Designing a nanobody against a DUF6876 domain-containing protein

Target, a DUF6876 domain-containing protein or one domain of it: MTLSKSDLSQFYGTTAYHPWSILFRNMFLTDGAKHVAEEGNAYWLMDAIASHQPDCLKHQMLREIQFWKLERKGNGAVLTCKKDSGHKPTVRQEIEFTDFPLDEIALYVAPIDDRRYVIMLPTEN

Starting nanobody, numbered sequentially rather than by an antibody scheme: QVQLQESGGGLVQAGGSLRLSCAASGTYAMIRENGWYRQAPGKERELVAGIFYMHSRRYADSVKSRFTISRDNAKNTVYLQMNSLKPEDTAVYYCAASDGMHLQLIYWGQGTQVTVSS

This is the structural model for those sequences.
């Protein structure tokens, strides 16, 4: 586990959309999101984001872009999804325990096409 | 590596029940996801049920409320309880698992036949 904040600044775009899940086959990761999942032991975070998509996609603004954030709190974390930086979270999930290595991380979700979505770092948008 | 072995398939009359088991053996990596897929003749393999982080579960619409996925961590075994079986549930059922710490490894079982007679 070698995830650092400076590593994230290397990602401006992606070379591919990477599948990762046997359960969420319409979801993909950019190069940067894949780096977070691998180096942060955080494929569970990608699963969590994917699991909320049926609820998220009921909202028109969230079909265009989603603003996700994981923030460490004590031994756990809080995961939120917002429609816009100034709005209340549409999704809020408390996570009882995690060893995620950073105090916080932001991720975006955006459509690839009318059926598929990608999780990415903000710098890759 | 992880080896997966399905059991519990067979022939059952419509309305009946079966319980499939998927035993995992071999090198125990942290298993992130478990799932059951099925494939009927001439059709693509489809997700039936899955377990992922924090014991969350998901089901295909066609089996919701009739099938239940569960996991016994002490036995490294995943189960699919199938109730109110219908002829359209006839398929080969495959167990799957993913190991997602640093490497995204996916493991498949050999499959077990379920046949539901009318």
């Amino acid at each position: 586990m070698t995830l650092s904040k400076s590593d994230l600044s290397q990602f401006y775009g992606t070379t591919a959309y990477h599948p990762w899940s046997i359960l969420f086959r319409n979801m993909f990761l950019t190069d940067g999101a894949k780096h977070v999942a691998e180096e942060g032991n955080a494929y569970w975070l990608m699963d969590a984001i994917a699991s909320h998509q049926p609820d998220c996609l009921k909202h028109q603004m969230l079909r265009e872009i989603q603003f996700w954030k994981l923030e460490r709190k004590g031994n756990g974390a809080v995961l939120t999804c917002k429609k816009d930086s100034g709005h209340k979270p549409t999704v809020r999930q408390e996570i009882e325990f995690t060893d995620f290595p950073l105090d916080e991380i932001a991720l975006y979700v955006a459509p690839i096409d009318d059926r598929r979505y990608v999780i990415m770092l903000p710098t890759e948008n | 590596q992880v080896q997966l072995q399905e059991s519990g398939g067979g022939l059952v009359q419509a309305g009946g029940s079966l319980r499939l088991s998927c035993a995992a053996s071999g090198t125990y990596a942290m298993i992130r996801e478990n799932g059951w897929y099925r494939q009927a003749p001439g059709k693509e393999r489809e997700l039936v049920a899955g377990i992922f982080y924090m014991h969350s579960r998901r089901y295909a619409d066609s089996v919701k409320s009739r099938f239940t996925i569960s996991r016994d961590n002490a036995k490294n075994t995943v189960y699919l309880q199938m109730n109110s079986l219908k002829p359209e549930d006839t398929a080969v059922y495959y167990c799957a698992a993913s190991d997602g710490m640093h490497l995204q490894l996916i493991y498949w079982g050999q499959g077990t036949q379920v046949t539901v007679s009318s």

Every structure and outcome here is a computer prediction, with nothing measured in a lab.

Binder Glu33 in CDR1 hydrogen-bonds to target Ser21 and the Ile22 backbone, touches Leu23 and lies near Asp47. Does Glu33→Asp give the target a stronger partner than the starting nanobody?

Prediction: No, a much weaker one. No reliable complex emerges; perhaps the shorter side chain cannot reach its hydrogen-bond partners. The starting nanobody remains the template, meaning the best design so far.

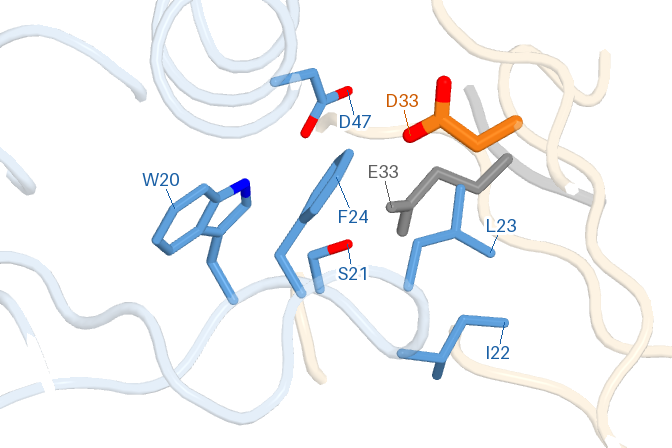
Glu33→Asp, with the old side chain gray, the new one orange, and target Ser21, Ile22, Leu23 and Asp47 blue. In every panel, a dashed line is a polar contact in that particular model; the text goes by what most predictions agree on, which may be fewer bonds.

Binder Phe52 in CDR2 rests against target Leu23, Phe24 and Ser51. Is binding gained or reduced with Phe52→Leu?

Prediction: Greatly reduced. The nanobody cannot be placed with confidence, leaving the cause unclear.

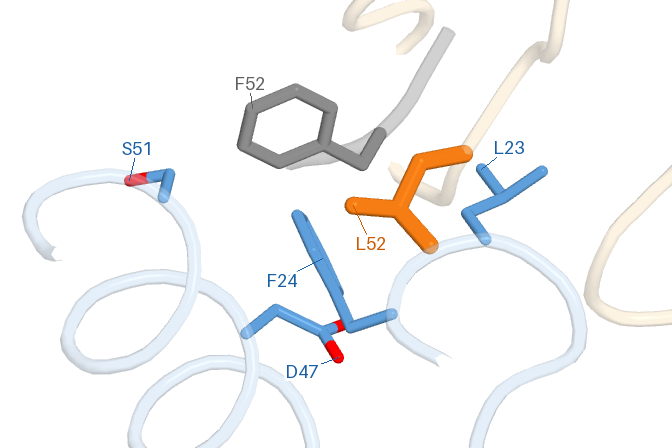
Phe52→Leu beside target Leu23, Phe24, Asp47 and Ser51.

Binder Ile106 in CDR3 touches target Ile22. Does the Ile106→Glu design bind more tightly than the template?

Prediction: Yes, it binds more tightly. Glu106 keeps that contact and adds a salt bridge to target Arg25, the likely source of the gain. This design becomes the template.

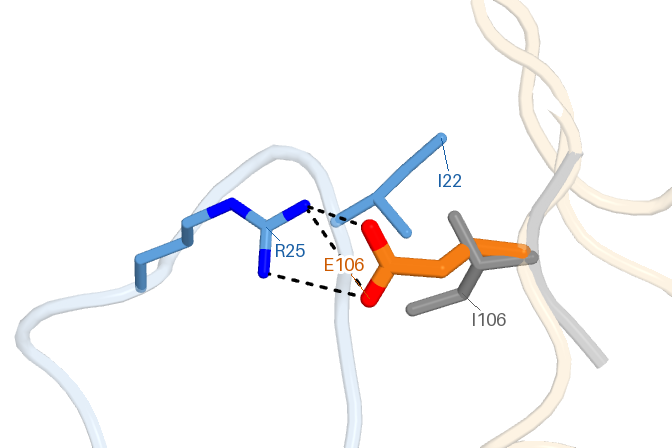
Ile106→Glu near target Ile22 and Arg25, with the old binder overlaid on the new pose.

Binder Ala29 has no steady contact, Glu33 holds the target's Ser21 loop, and Gln104 grazes target Pro19. Does Ala29→Ile + Glu33→Asp + Gln104→Tyr make a stronger partner?

Prediction: No, a much weaker one, with no dependable placement on the target. Asp33 is a plausible cause, given its earlier effect alone.

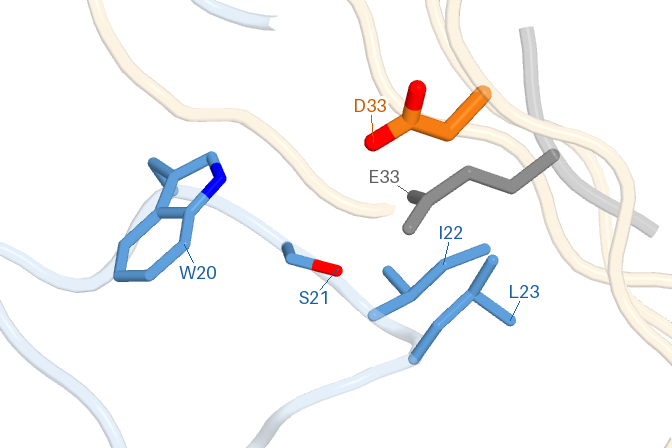
Glu33→Asp with target Trp20, Ser21, Ile22 and Leu23.

Binder Phe52 touches target Leu23, Phe24, Asp47 and Ser51, while binder Arg57 and Gly100 lack steady contacts. Is binding gained or reduced with Phe52→Ala + Arg57→Ile + Gly100→Lys?

Prediction: Gained. Ala52 keeps only target Asp47, Ile57 brushes Ser51, and Lys100 finds no partner. Binder Ser56 and Leu103 gain contacts with target Asp47 and Trp20, respectively. The interface may have resettled, but no single mutation can take credit. All three enter the template.

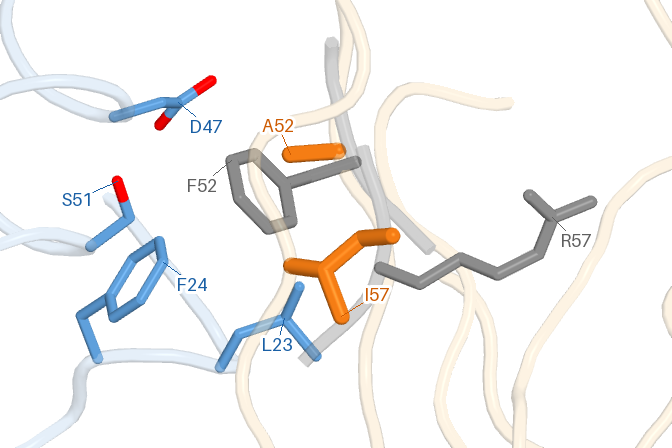
Phe52→Ala + Arg57→Ile beside target Leu23, Phe24, Asp47 and Ser51.

Binder Asn34 grazes target Leu23, Ala52 meets target Asp47, and Tyr53 meets target Trp44. Does Asn34→Thr + Ala52→Phe + Tyr53→His bind more tightly than the template?

Prediction: No; binding is weaker. Phe52 regains its former contacts, and Thr34 and His53 touch what their predecessors did, but binder Ser56 leaves target Asp47. That loss may contribute.

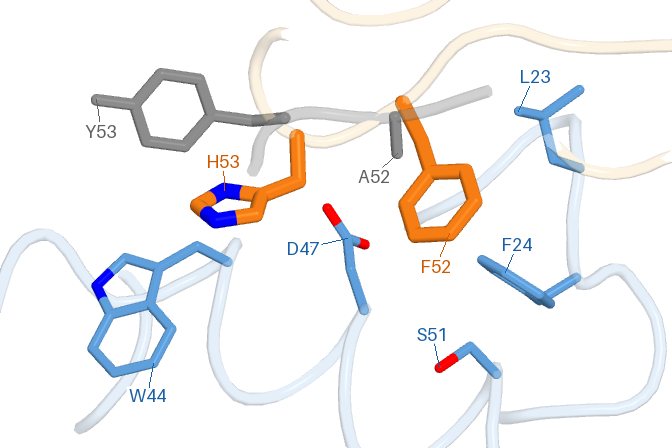
Ala52→Phe + Tyr53→His near target Leu23, Phe24, Trp44 and Asp47.

Binder Asn34 and Ile51 skim target Leu23, while Leu103 in CDR3 lies against target Trp20 and Tyr43. Does Asn34→Gln + Ile51→Leu + Leu103→Trp give the target a stronger partner?

Prediction: No, a weaker one. The light contacts persist, and Trp103 covers target Pro19, Trp20 and Ser21 but leaves Tyr43. The large ring may fit less well, though its effect is not isolated.

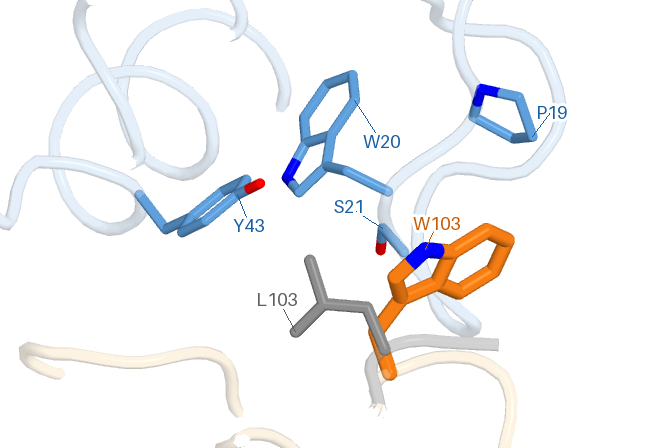
Leu103→Trp with target Pro19, Trp20, Ser21 and Tyr43.

Binder Tyr53 touches target Trp44, Ser56 touches target Asp47, and Glu106 engages target Ile22 and Arg25. Is binding gained or reduced with Tyr53→Arg + Ser56→Pro + Glu106→Tyr?

Prediction: Greatly reduced. Arg53 and Pro56 make no lasting contact. Tyr106 hydrogen-bonds to the target's Ser21 backbone, but target Arg25 loses both its salt bridge and its hydrogen bond to binder Tyr37. Losses in both patches probably add up.

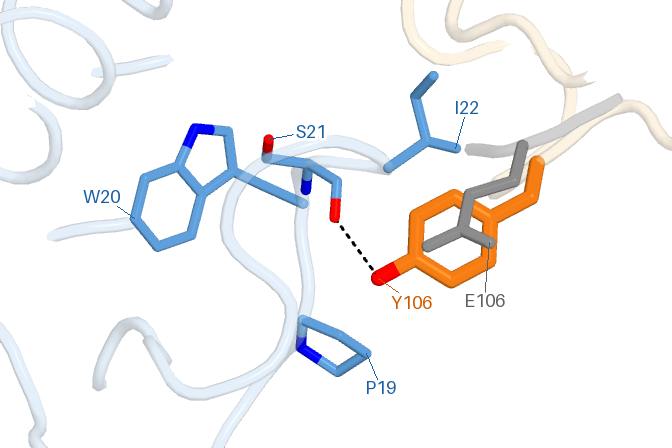
Glu106→Tyr near target Ser21 and Ile22, with the old binder overlaid on the new pose.

Binder Glu33 still hydrogen-bonds to target Ser21 and Ile22. Does Glu33→Asp tighten binding in the current template?

Prediction: No; binding is weaker. Asp33 touches target Leu23 but loses both hydrogen bonds while staying near the negative Asp47. Binder Tyr53 also leaves target Trp44. Since the charge is unchanged, reach seems to matter.

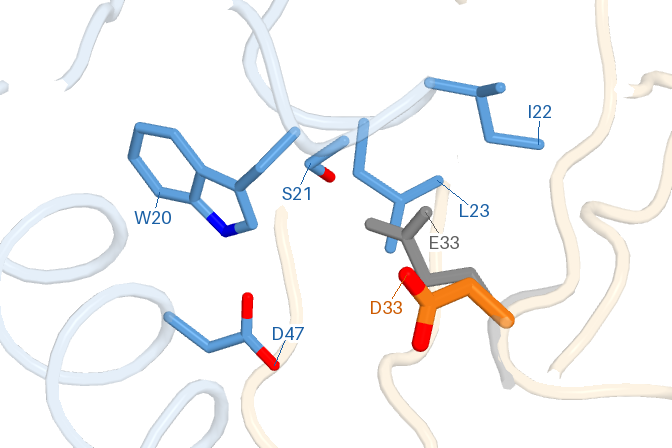
Glu33→Asp beside target Ser21, Ile22, Leu23 and Asp47.

Binder Gln104 in CDR3 rests on target Pro19. Does Gln104→Tyr make a stronger partner than the template?

Prediction: No, a weaker one. Tyr104 touches target Pro19 and Trp20 and hydrogen-bonds to the Pro19 backbone, so the contacts do not explain the decline.

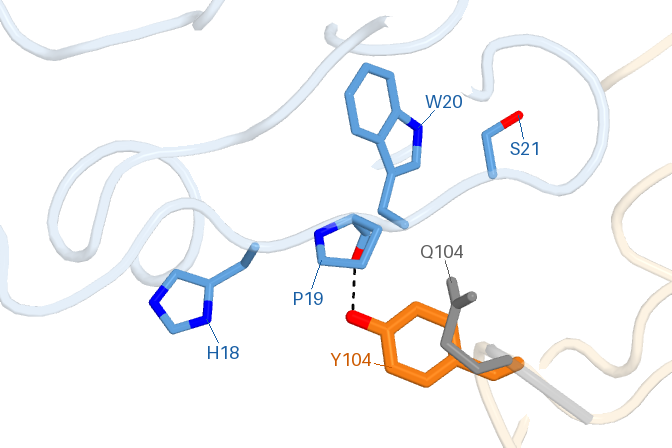
Gln104→Tyr with target His18, Pro19, Trp20 and Ser21.

Binder Met54 in CDR2 lies against Trp44 in a target helix. Is binding gained or reduced with Met54→Thr?

Prediction: Reduced. Thr54 only grazes target Trp44 and Asp47, and binder Ala52, Tyr53 and Ser56 lose their contacts there. A long, flexible methionine may seat CDR2 better than a short, branched threonine.

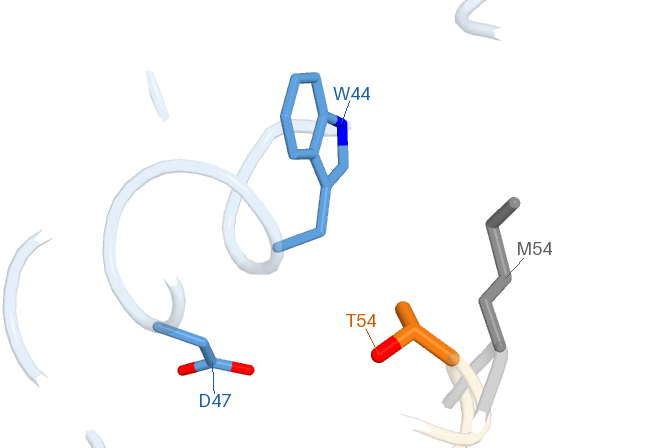
Met54→Thr near target Trp44 and Asp47, with the old binder overlaid on the new pose.

Binder Arg58 in CDR2 touches target Phe24, while binder Tyr28 and Asp99 have no steady partners. Does Tyr28→Ser + Arg58→Ile + Asp99→Thr bind more tightly than the template?

Prediction: Yes, much more tightly. Ile58 contacts target Phe24 and Pro54, while Ser28 and Thr99 remain unengaged. Binder Ser56 gains a hydrogen bond to the target's Ala48 backbone, Lys64 a salt bridge to target Asp55, and Gln104 contact with target Trp20. Isoleucine plausibly suits its nonpolar neighbors, but is not tested alone. This design becomes the template.

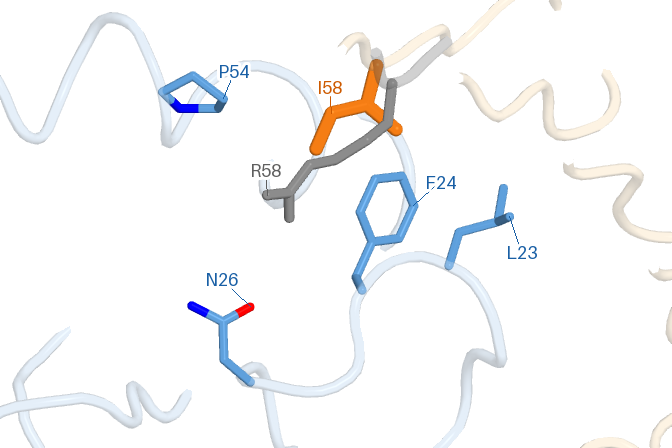
Arg58→Ile beside target Leu23, Phe24, Asn26 and Pro54.

Binder Ala29 lacks steady contact and Met54 touches target Trp44. Gln104 lies on target Pro19 and Trp20 and hydrogen-bonds to the Trp20 and Ser21 backbone. Does Ala29→Ile + Met54→Thr + Gln104→Tyr give the target a stronger partner?

Prediction: No, a much weaker one. Tyr104 trades those hydrogen bonds for one to the target's Ile22 backbone. New framework contacts appear, but binder Arg32 loses its salt bridge to target Asp47, and Tyr37 its bond to target Arg25, suggesting a shifted fit.

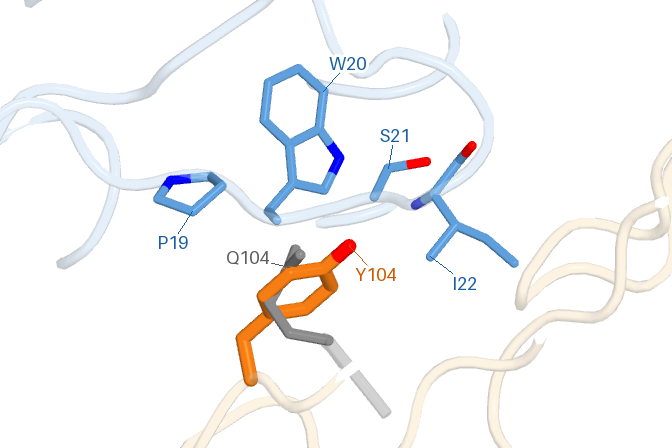
Gln104→Tyr with target Pro19, Trp20, Ser21 and Ile22.

In the template, binder Met54 still rests on target Trp44. Is binding gained or reduced with Met54→Thr alone?

Prediction: Greatly reduced. Thr54 keeps that contact, but despite gains elsewhere, binder Ser56 loses target Asp47 and Ala48, and binder Ile58 loses target Pro54. Again, methionine appears to position its neighbors.

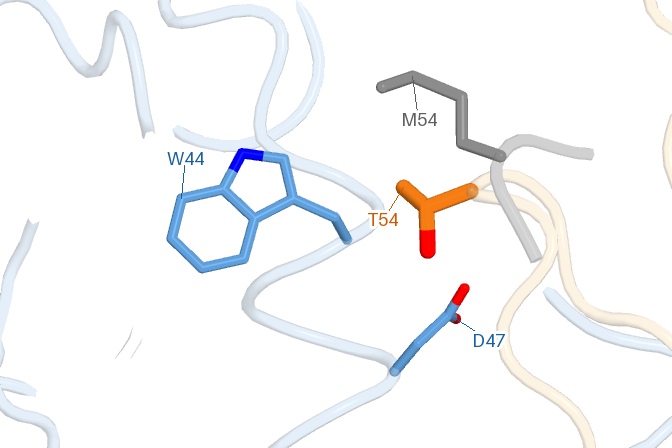
Met54→Thr near target Trp44 and Asp47, with the old binder overlaid on the new pose.

Binder Met54 meets target Trp44, Leu103 spans target Trp20 and Tyr43, and Gln104 bonds to the target's loop backbone. Does Met54→Thr + Leu103→Pro + Gln104→Tyr bind more tightly than the template?

Prediction: No; binding is far weaker. Thr54 stays on target Trp44, but Pro103 only skims Trp20 and Ile22, and Tyr104 forms no hydrogen bonds. A looser CDR3 may compound the cost of Thr54.

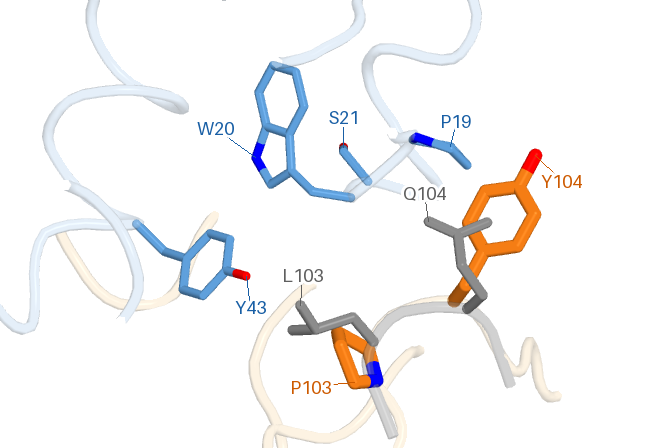
Leu103→Pro + Gln104→Tyr beside target Pro19, Trp20, Ser21 and Tyr43.

In CDR3, Ala97 grazes target Ile22, Ser98 presses against it, and Leu103 touches target Trp20 and Tyr43. Does Ala97→Ser + Ser98→Lys + Leu103→Val make a stronger partner?

Prediction: No, a much weaker one. Lys98 gains a hydrogen bond to the target's Trp20 backbone, but Val103 reaches only Tyr43, and binder Ala52 and Ser56 lose their hold on the helix. These losses probably outweigh the new contacts.

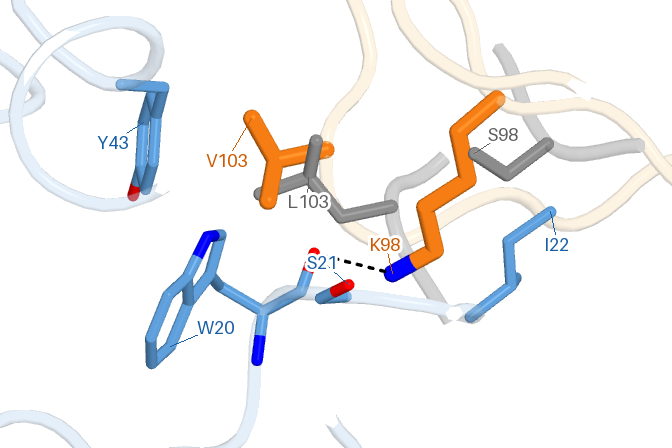
Ser98→Lys + Leu103→Val with target Trp20, Ser21, Ile22 and Tyr43.

Binder Glu33 retains its hydrogen bonds to target Ser21 and Ile22. Is binding gained or reduced with Glu33→Asp in this template?

Prediction: Reduced. Asp33 keeps target Leu23 but loses both bonds, and binder Ser56 loses its bond to target Ala48. Aspartate again seems too short.

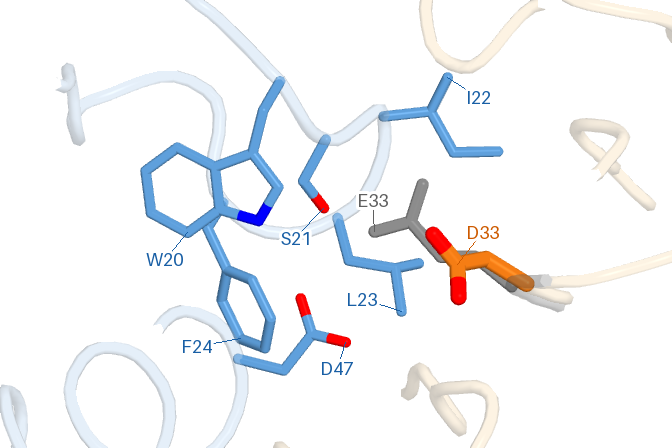
Glu33→Asp near target Ser21, Ile22, Leu23 and Asp47.

The best design overall carries Tyr28→Ser + Phe52→Ala + Arg57→Ile + Arg58→Ile + Asp99→Thr + Gly100→Lys + Ile106→Glu. Its interface is confidently modelled, and it is predicted to bind far better than the starting nanobody.

Final sequence: QVQLQESGGGLVQAGGSLRLSCAASGTSAMIRENGWYRQAPGKERELVAGIAYMHSIIYADSVKSRFTISRDNAKNTVYLQMNSLKPEDTAVYYCAASTKMHLQLEYWGQGTQVTVSS

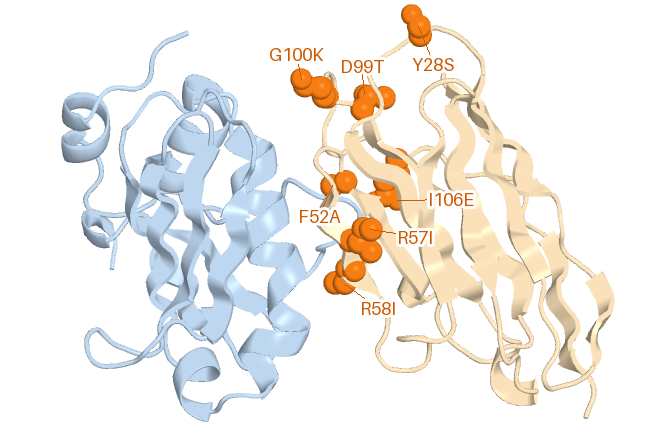
The final complex, with the target pale blue, the binder pale orange and side chains that differ from the start as orange spheres.

Along the target's loop from Pro19 to Arg25, the predictions favor a binder with glutamate at 33 and glutamine at 104 for hydrogen bonds, and glutamate at 106 to pair with Arg25. Leucine at 103 spans target Trp20 and Tyr43. Binder Arg32, Tyr37 and Leu47 also contact this loop, though they are never varied.

On the target's helical face, the predictions favor methionine at 54 against Trp44. With support only from combined mutations, they also favor small residues at 52 and 56 beside target Asp47, and nonpolar isoleucine at 58 against target Phe24 and Pro54. They argue against aspartate at 33, leucine at 52, threonine at 54 and tyrosine at 104, and more tentatively against replacing binder Leu103.